Our target was 7,8-dihydroneopterin aldolase from Hyphomicrobiales: MSATDRLVLKDLAIFARHGLFDAEAELGQRFYIDVTVHADLSYAENADEADGTVNWADLVEVTTTAFTERRYKLIEAATAAIAKAVLAHFDRATHVRVEVRKPSAPIEALFAYTSVIIERDRA

And we started from this 65-residue minibinder: GLSIEEILLRNIFYEALRVYYGLGPRPRAGEVSEEAIEELFRRLSKYFSPEHIEIMRRHYEEMKR

Structure prediction before any mutation:
């Protein structure tokens, strides 16, 4: 793929109970998710047809389902689950980058967030 | 020191301040009115017990010192 065309879902807010601590499982917290999907968009550019691109509503649904269908102790595992689900669902996707931000991580410090970023190629 | 529950509730409160009022990553006392703070606690009470809200309120009061 000579051009790196991509679609971006940015700052998707999802409440979930991921984390190592019992308080996280009991109370939950909000996470923010960015998903960048690399796909060849040349057909959509020329034909102006939805079939040639990644459906935004599907991307939101796939991301949300993968993130929330079970509780993960490590957000690394939750982030990887999203990446796997996106590649499995979107045949056009050749690469995915997923960032999960955890602004409320129970660390006694002042910060905007902690995050995990995972990138995966189609095998 | 603070329990994990107390740290989580504090950080949830800070995140809520940033989200509701568009503040930076380090909100400070005085950046929002007392009325705005009470509105925030009212909104949070839909999701958190009075006991949890009291923990967040104690943290807010400490932040003002």
């Amino acid at each position: 793929m000579s051009a790196t065309d991509r679609l971006v879902l940015k700052d998707l807010a999802i409440f979930a109970r991921h984390g190592l601590f019992d308080a996280e499982a009991e109370l939950g917290q909000r996470f923010y998710i960015d998903v960048t999907v690399h796909a060849d968009l040349s057909y959509a550019e020329n034909a102006d047809e939805a079939d040639g691109t990644v459906n935004w509503a599907d991307l939101v649904e796939v991301t949300t389902t993968a993130f929330t269908e079970r509780r993960y102790k490590l957000i690394e595992a939750a982030t990887a689950a999203i990446a796997k689900a996106v590649l499995a669902h979107f045949d056009r996707a050749t690469h995915v980058r997923v960032e999960v931000r955890k602004p409320s991580a129970p660390i006694e410090a002042l910060f905007a967030y902690t995050s995990v970023i995972i990138e995966r190629d189609r095998a | 020191g603070l329990s994990i529950e107390e740290i989580l509730l504090r950080n949830i409160f800070y995140e809520a301040l940033r989200v509701y009022y568009g503040l930076g990553p380090r909100p400070r006392a005085g950046e929002v009115s007392e009325e705005a703070i009470e509105e925030l606690f009212r909104r949070l009470s839909k999701y958190f017990s009075p006991e949890h809200i009291e923990i967040m309120r104690r943290h807010y009061e400490e932040m003002k010192r």

The site on the target took in a helical patch at A23, E24, E26 and L27, nearby F21 and G28, strand residues including F15, R30 and Y32, and a loop from P103 to A112. The binder laid its first helix across this surface, while its loop residues P25 and R26 reached target A112 and L110.

All structures and binding effects here are model predictions, and experiments might tell another story. Each variant was built on, and compared with, the best design so far, which I'll call the working design.

## Variant 1: R18V and P25T

When we put R18V and P25T into the binder, predicted affinity fell. R18 had only grazed target P103, F111 and A112, while P25 rested on A112. Neither replacement kept a steady contact, and binder Y14 lost target L110, suggesting that this end of the interface had loosened.

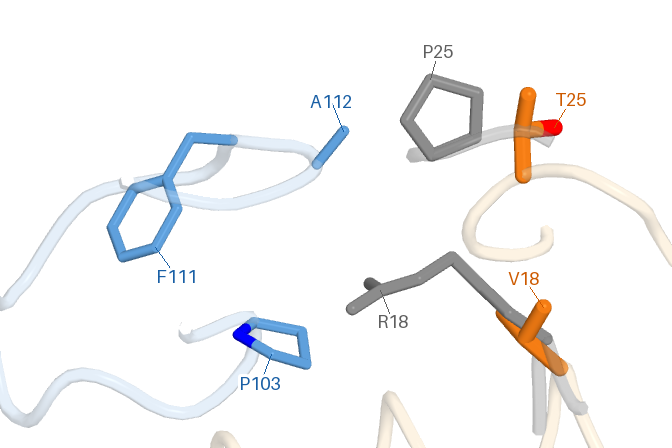
R18V and P25T beside target P103, F111 and A112, with old side chains gray, new ones orange and target residues blue. Throughout, dashed lines are the polar contacts of just the one model drawn; the text goes by what most predictions agree on, which may be fewer bonds.

## Variant 2: L8V and R18W

The L8V and R18W variant was modelled to bind far less strongly than the working design. L8 had nestled among target A23, E24, L27 and S104. Valine may have been too short there, or tryptophan too bulky at 18, but no reliable bound structure emerged to tell us.

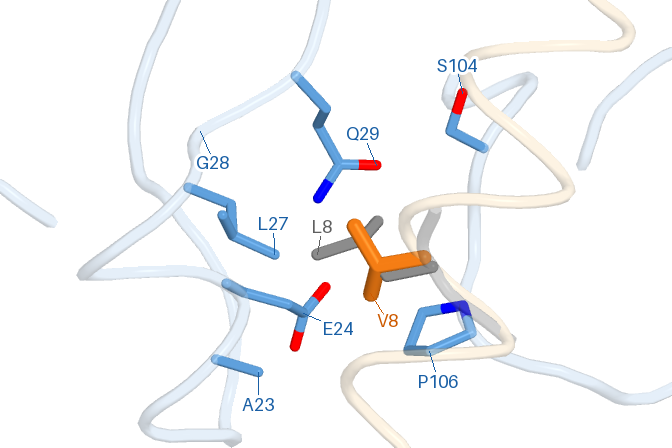
L8V amid target A23, E24, L27, S104 and P106.

## Variant 3: P25A and R26F

The bottom line on P25A and R26F was essentially unchanged predicted binding. In the binder's loop, alanine kept proline's contact with target A112, and phenylalanine met F111 as well as L110. The extra nonpolar contact brought no evident benefit, so we stayed with the starting design.

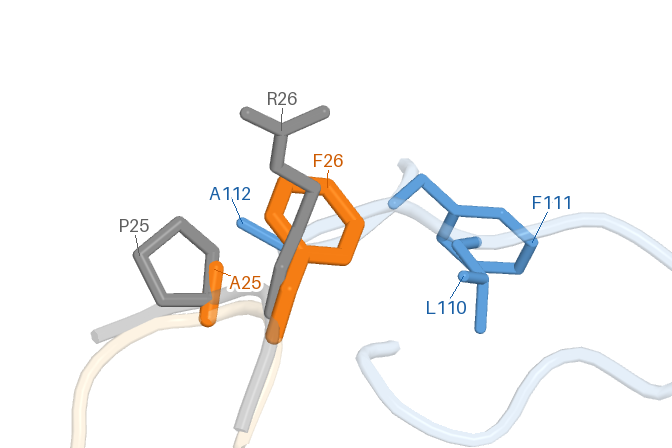
P25A and R26F near target L110, F111 and A112.

## Variant 4: E5M and E15R

Following E5M and E15R, the target was expected to be bound less well. In the first helix, methionine turned glancing contacts into packing against target A23, E26 and L27, and arginine kept glutamate's hydrogen bond to target Y32. But binder N11 lost its backbone hydrogen bond to target S104, which may have outweighed the gains.

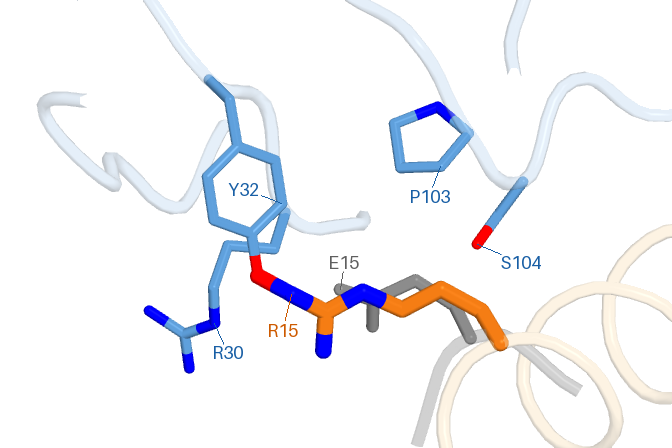
E15R with target R30, Y32, P103 and S104.

## Variant 5: P25V and F48Y

The edits were P25V and F48Y, and the computed hold on the target was tighter. Valine reached target F111 as well as A112. In another binder loop, F48 had lacked a steady partner, whereas tyrosine lay against target L27 and hydrogen-bonded to the backbone of G28, presumably through its added hydroxyl. Binder H52 also settled onto L27. Either edit could have supplied the gain, and both entered the working design.

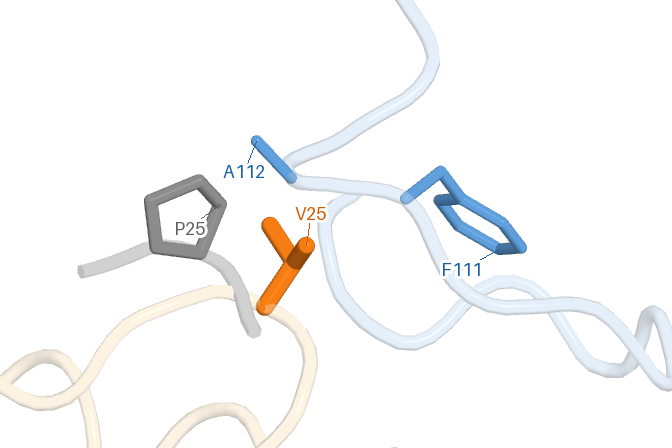
P25V beside target F111 and A112.

## Variant 6: L8Q and R10D

With L8Q and R10D in the binder, predicted affinity fell sharply. Glutamine hydrogen-bonded to the backbone of target E24 but gave up leucine's contacts with A23 and S104. Aspartate lost arginine's hydrogen bond to the backbone of target A109. Burying a polar amide could have been costly, as could adding negative charge near target E108.

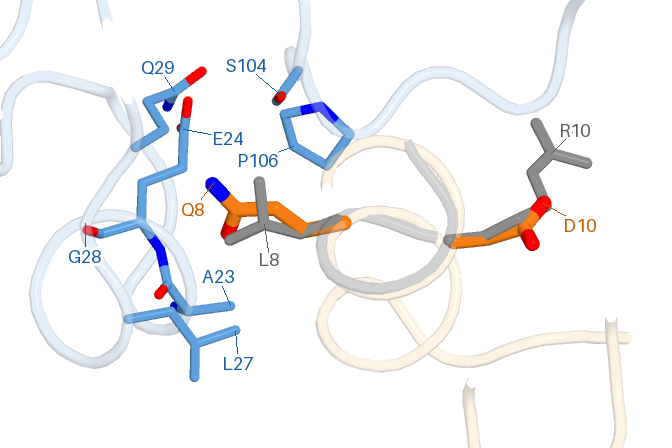
L8Q and R10D, with target residues including A23, E24, L27 and S104.

## Variant 7: I12Q and Y48H

The variant carrying I12Q and Y48H was predicted to bind less strongly than the working design. I12 had merely brushed target G28 and S104, and glutamine gained a hydrogen bond to the G28 backbone. Histidine, however, lost both tyrosine's bond to G28 and its contact with L27. The new bond apparently did not make up for that.

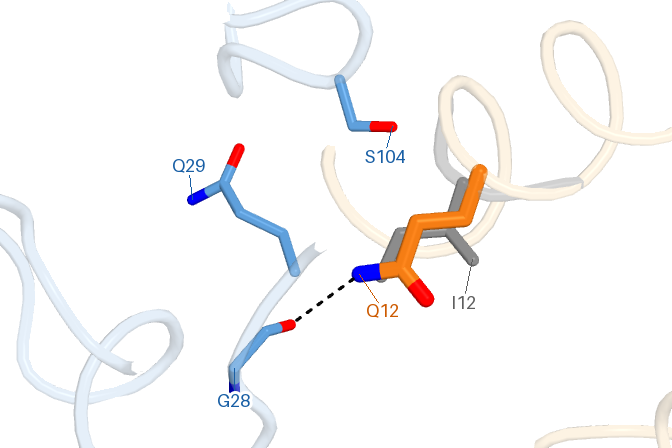
I12Q near target G28, Q29 and S104.

## Variant 8: L9S and E15T

For L9S and E15T, the bottom line was improved predicted binding. Serine largely let go of target L27. Threonine surrendered glutamate's salt bridge to target R30 and its contacts with Y32, but stayed against P103 and hydrogen-bonded to S104.

Elsewhere, binder L8 gained target P106 and binder Y48 gained target F15, although binder R10 lost its hydrogen bond and binder E5 came close to the like-charged target E26. Perhaps smaller side chains let the helix seat better. Both edits were carried forward.

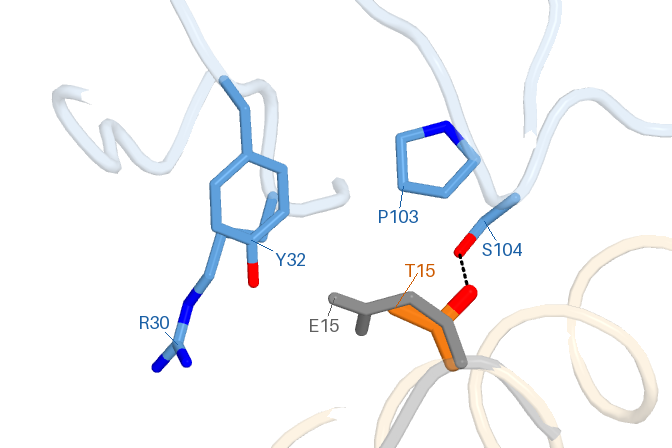
E15T with target R30, Y32, P103 and S104.

## Variant 9: L2E and R26L

After L2E and R26L, the target was modelled as bound far worse than by the working design. Near the binder's N-terminus, L2 had leaned on target E108, and glutamate put a negative charge beside that acid. Since position 26 still met target L110, repulsion seemed the likelier cause.

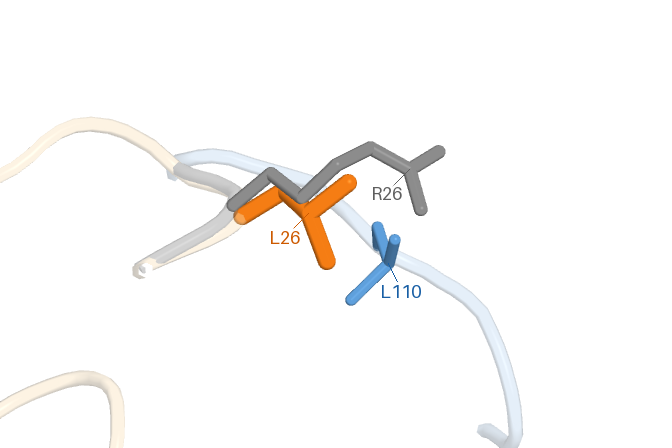
R26L beside target L110.

## Variant 10: I7L and R26Y

Here the edits were I7L and R26Y, and the predicted hold was looser. Leucine touched target P106, I107 and E108 just as isoleucine had, tyrosine stayed on L110, and binder R10 even regained its bond to target A109. The contacts did not explain the decline.

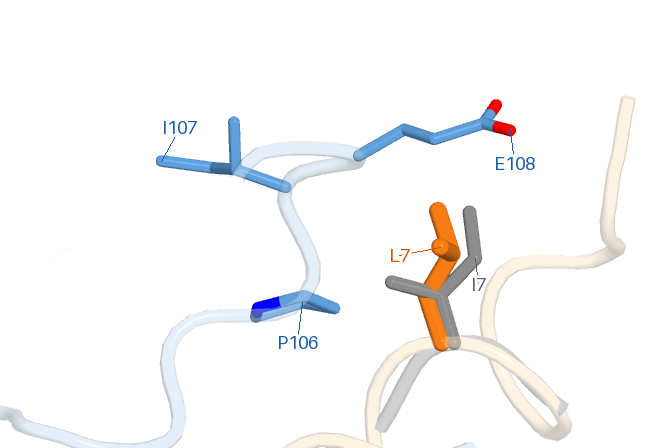
I7L against target P106, I107 and E108.

## Variant 11: L2Y and I4L

When L2Y and I4L went into the binder, computed affinity dropped. Tyrosine scarcely reached target E108, where L2 had rested, and position 4 kept target F21 but lost P106. Although binder R10 recovered its hydrogen bond, the original shapes seemed to fit this end of the site better.

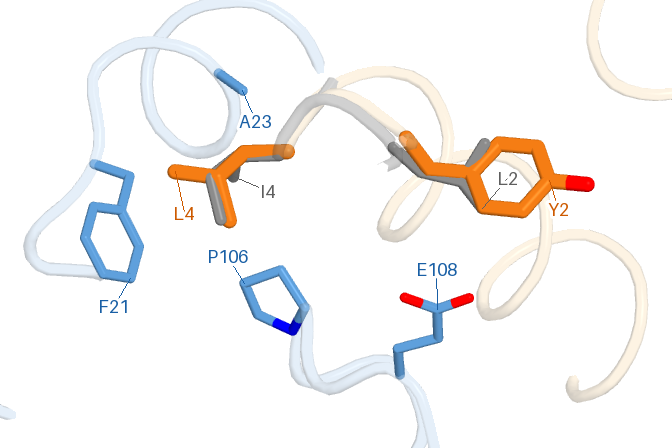
L2Y and I4L near target F21, A23, P106 and E108.

## Variant 12: I7V and I12Q

The I7V and I12Q variant was expected to bind much less strongly than the working design, and it could not be placed on the target with confidence. I7 had covered target P106 through E108, while I12 skimmed L27, G28 and S104. Shrinking one and making the other polar may have stripped too much hydrophobic surface from the helix.

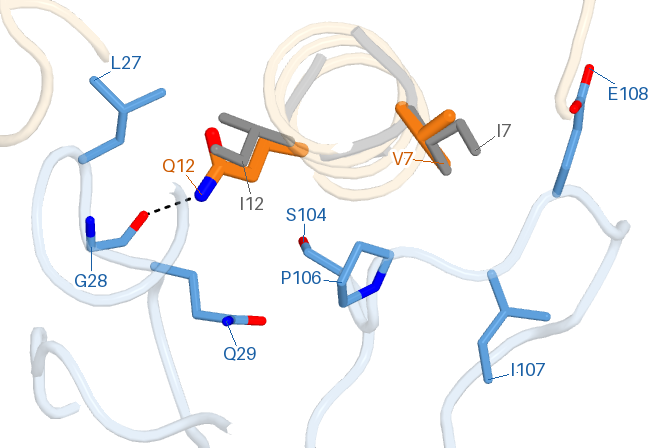
I7V and I12Q with target L27, G28, S104 and P106 through E108.

## Variant 13: E5K and H52N

The upshot of E5K and H52N was about the same predicted binding. Lysine replaced the like-charge pairing with a salt bridge to target E26 and lay along A23 and L27. In the third helix, asparagine kept histidine's contact with L27. An exposed salt bridge may be worth little, or the edits may have cancelled. Neither was kept.

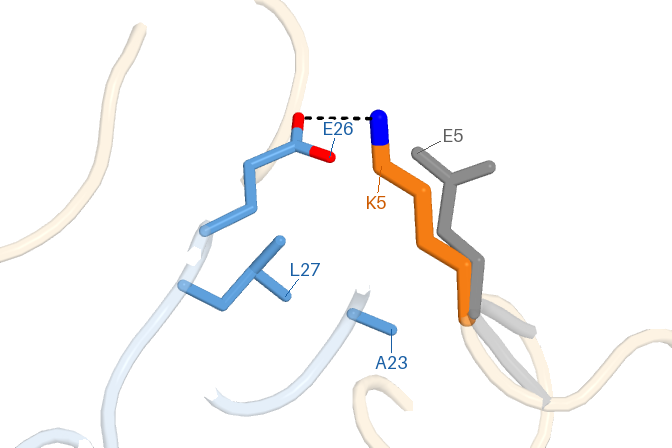
E5K beside target A23, E26 and L27.

## Variant 14: V19A and H52E

Following V19A and H52E, the target was predicted to be bound far worse. Position 19 still only grazed target Y32, and position 52 still met L27. Binder Y20 even gained a hydrogen bond to target R30, so the contacts offered no clear explanation. Placing glutamate near the acidic target E26 was one possible cost.

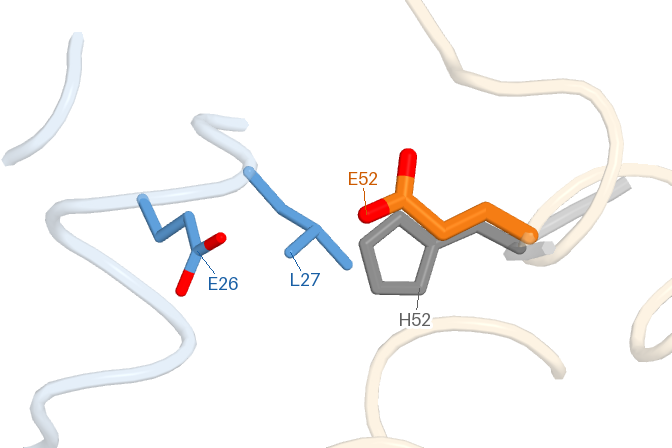
H52E near target E26 and L27.

## Variant 15: L8A and R26Q

The edits were L8A and R26Q, and the modelled grip loosened. Alanine kept only faint contact with target L27 and P106 and lost A23, E24 and S104, while glutamine stayed on L110. New contacts from binder I12, T15 and Y20 apparently could not compensate for the missing leucine.

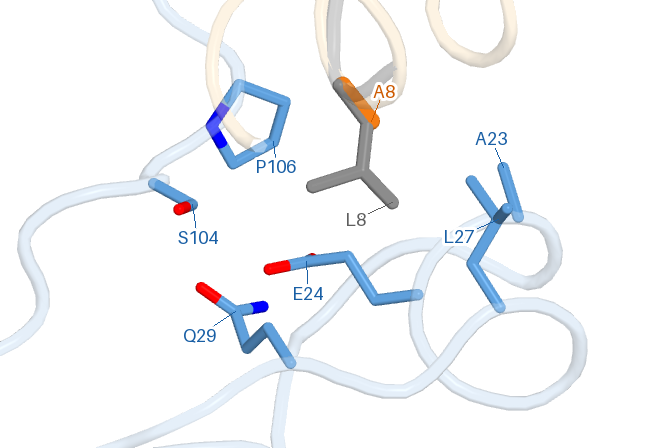
L8A amid target A23, E24, L27, S104 and P106.

## Variant 16: L2F and E5N

Putting L2F and E5N into the binder lowered predicted affinity. Phenylalanine preserved the contact with target E108. Asparagine removed the like charge beside target E26 and lightly touched A23 and L27. Nothing in those contacts accounted for the loss.

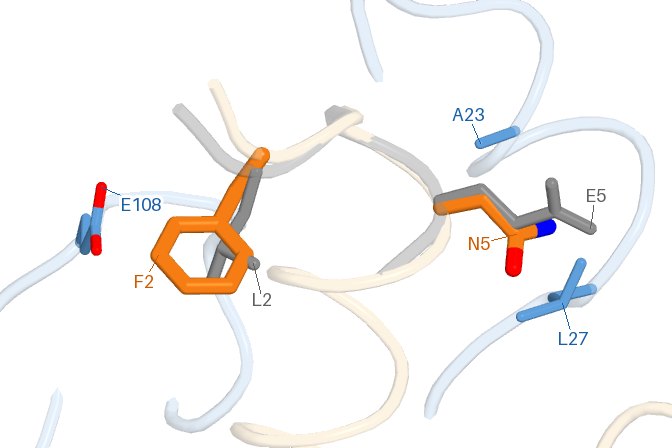
L2F and E5N with target A23, L27 and E108.

## What the predictions favored

The best design overall carried L9S, E15T, P25V and F48Y, and was predicted to bind far better than the start, with a confidently modelled interface.

Here is its sequence: GLSIEEILSRNIFYTALRVYYGLGVRPRAGEVSEEAIEELFRRLSKYYSPEHIEIMRRHYEEMKR

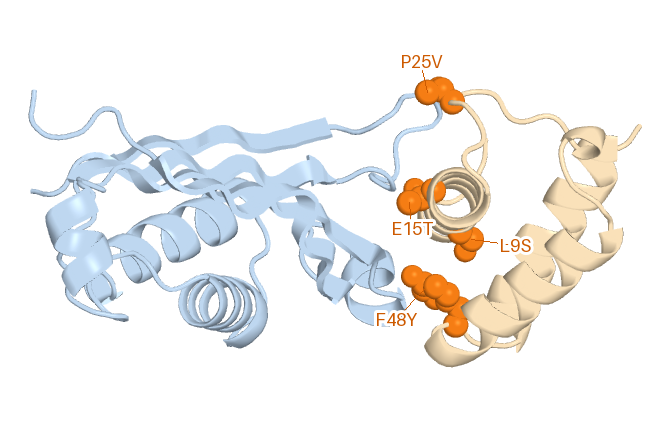
The final complex, with the target pale blue, the binder pale orange and side chains that differ from the start as orange spheres.

So what did this target want? The predictions favored a hydrophobic helix face, with binder I4 on target F21 and P106, I7 along P106 through E108, and L8 between the helical patch and the long loop. Binder N11, never edited, hydrogen-bonded to that loop's backbone, while Y14 and R18 met target L110 and A112.

They also favored small polar residues at binder positions 9 and 15, valine at 25 against target F111 and A112, and tyrosine at 48 reaching target F15, L27 and G28. Those edits arrived in pairs, so the credit remained shared. Position 26 kept touching target L110 with every side chain tried.

As for what to avoid, variants fared worse in the predictions when they shortened L8 or made it polar, reshaped I4 or I7, put glutamine at 12, or replaced L2 or R18. Those adding an acid at binder position 2, 10 or 52 fared far worse, plausibly because target E26 and E108 already made the edges of this site negative.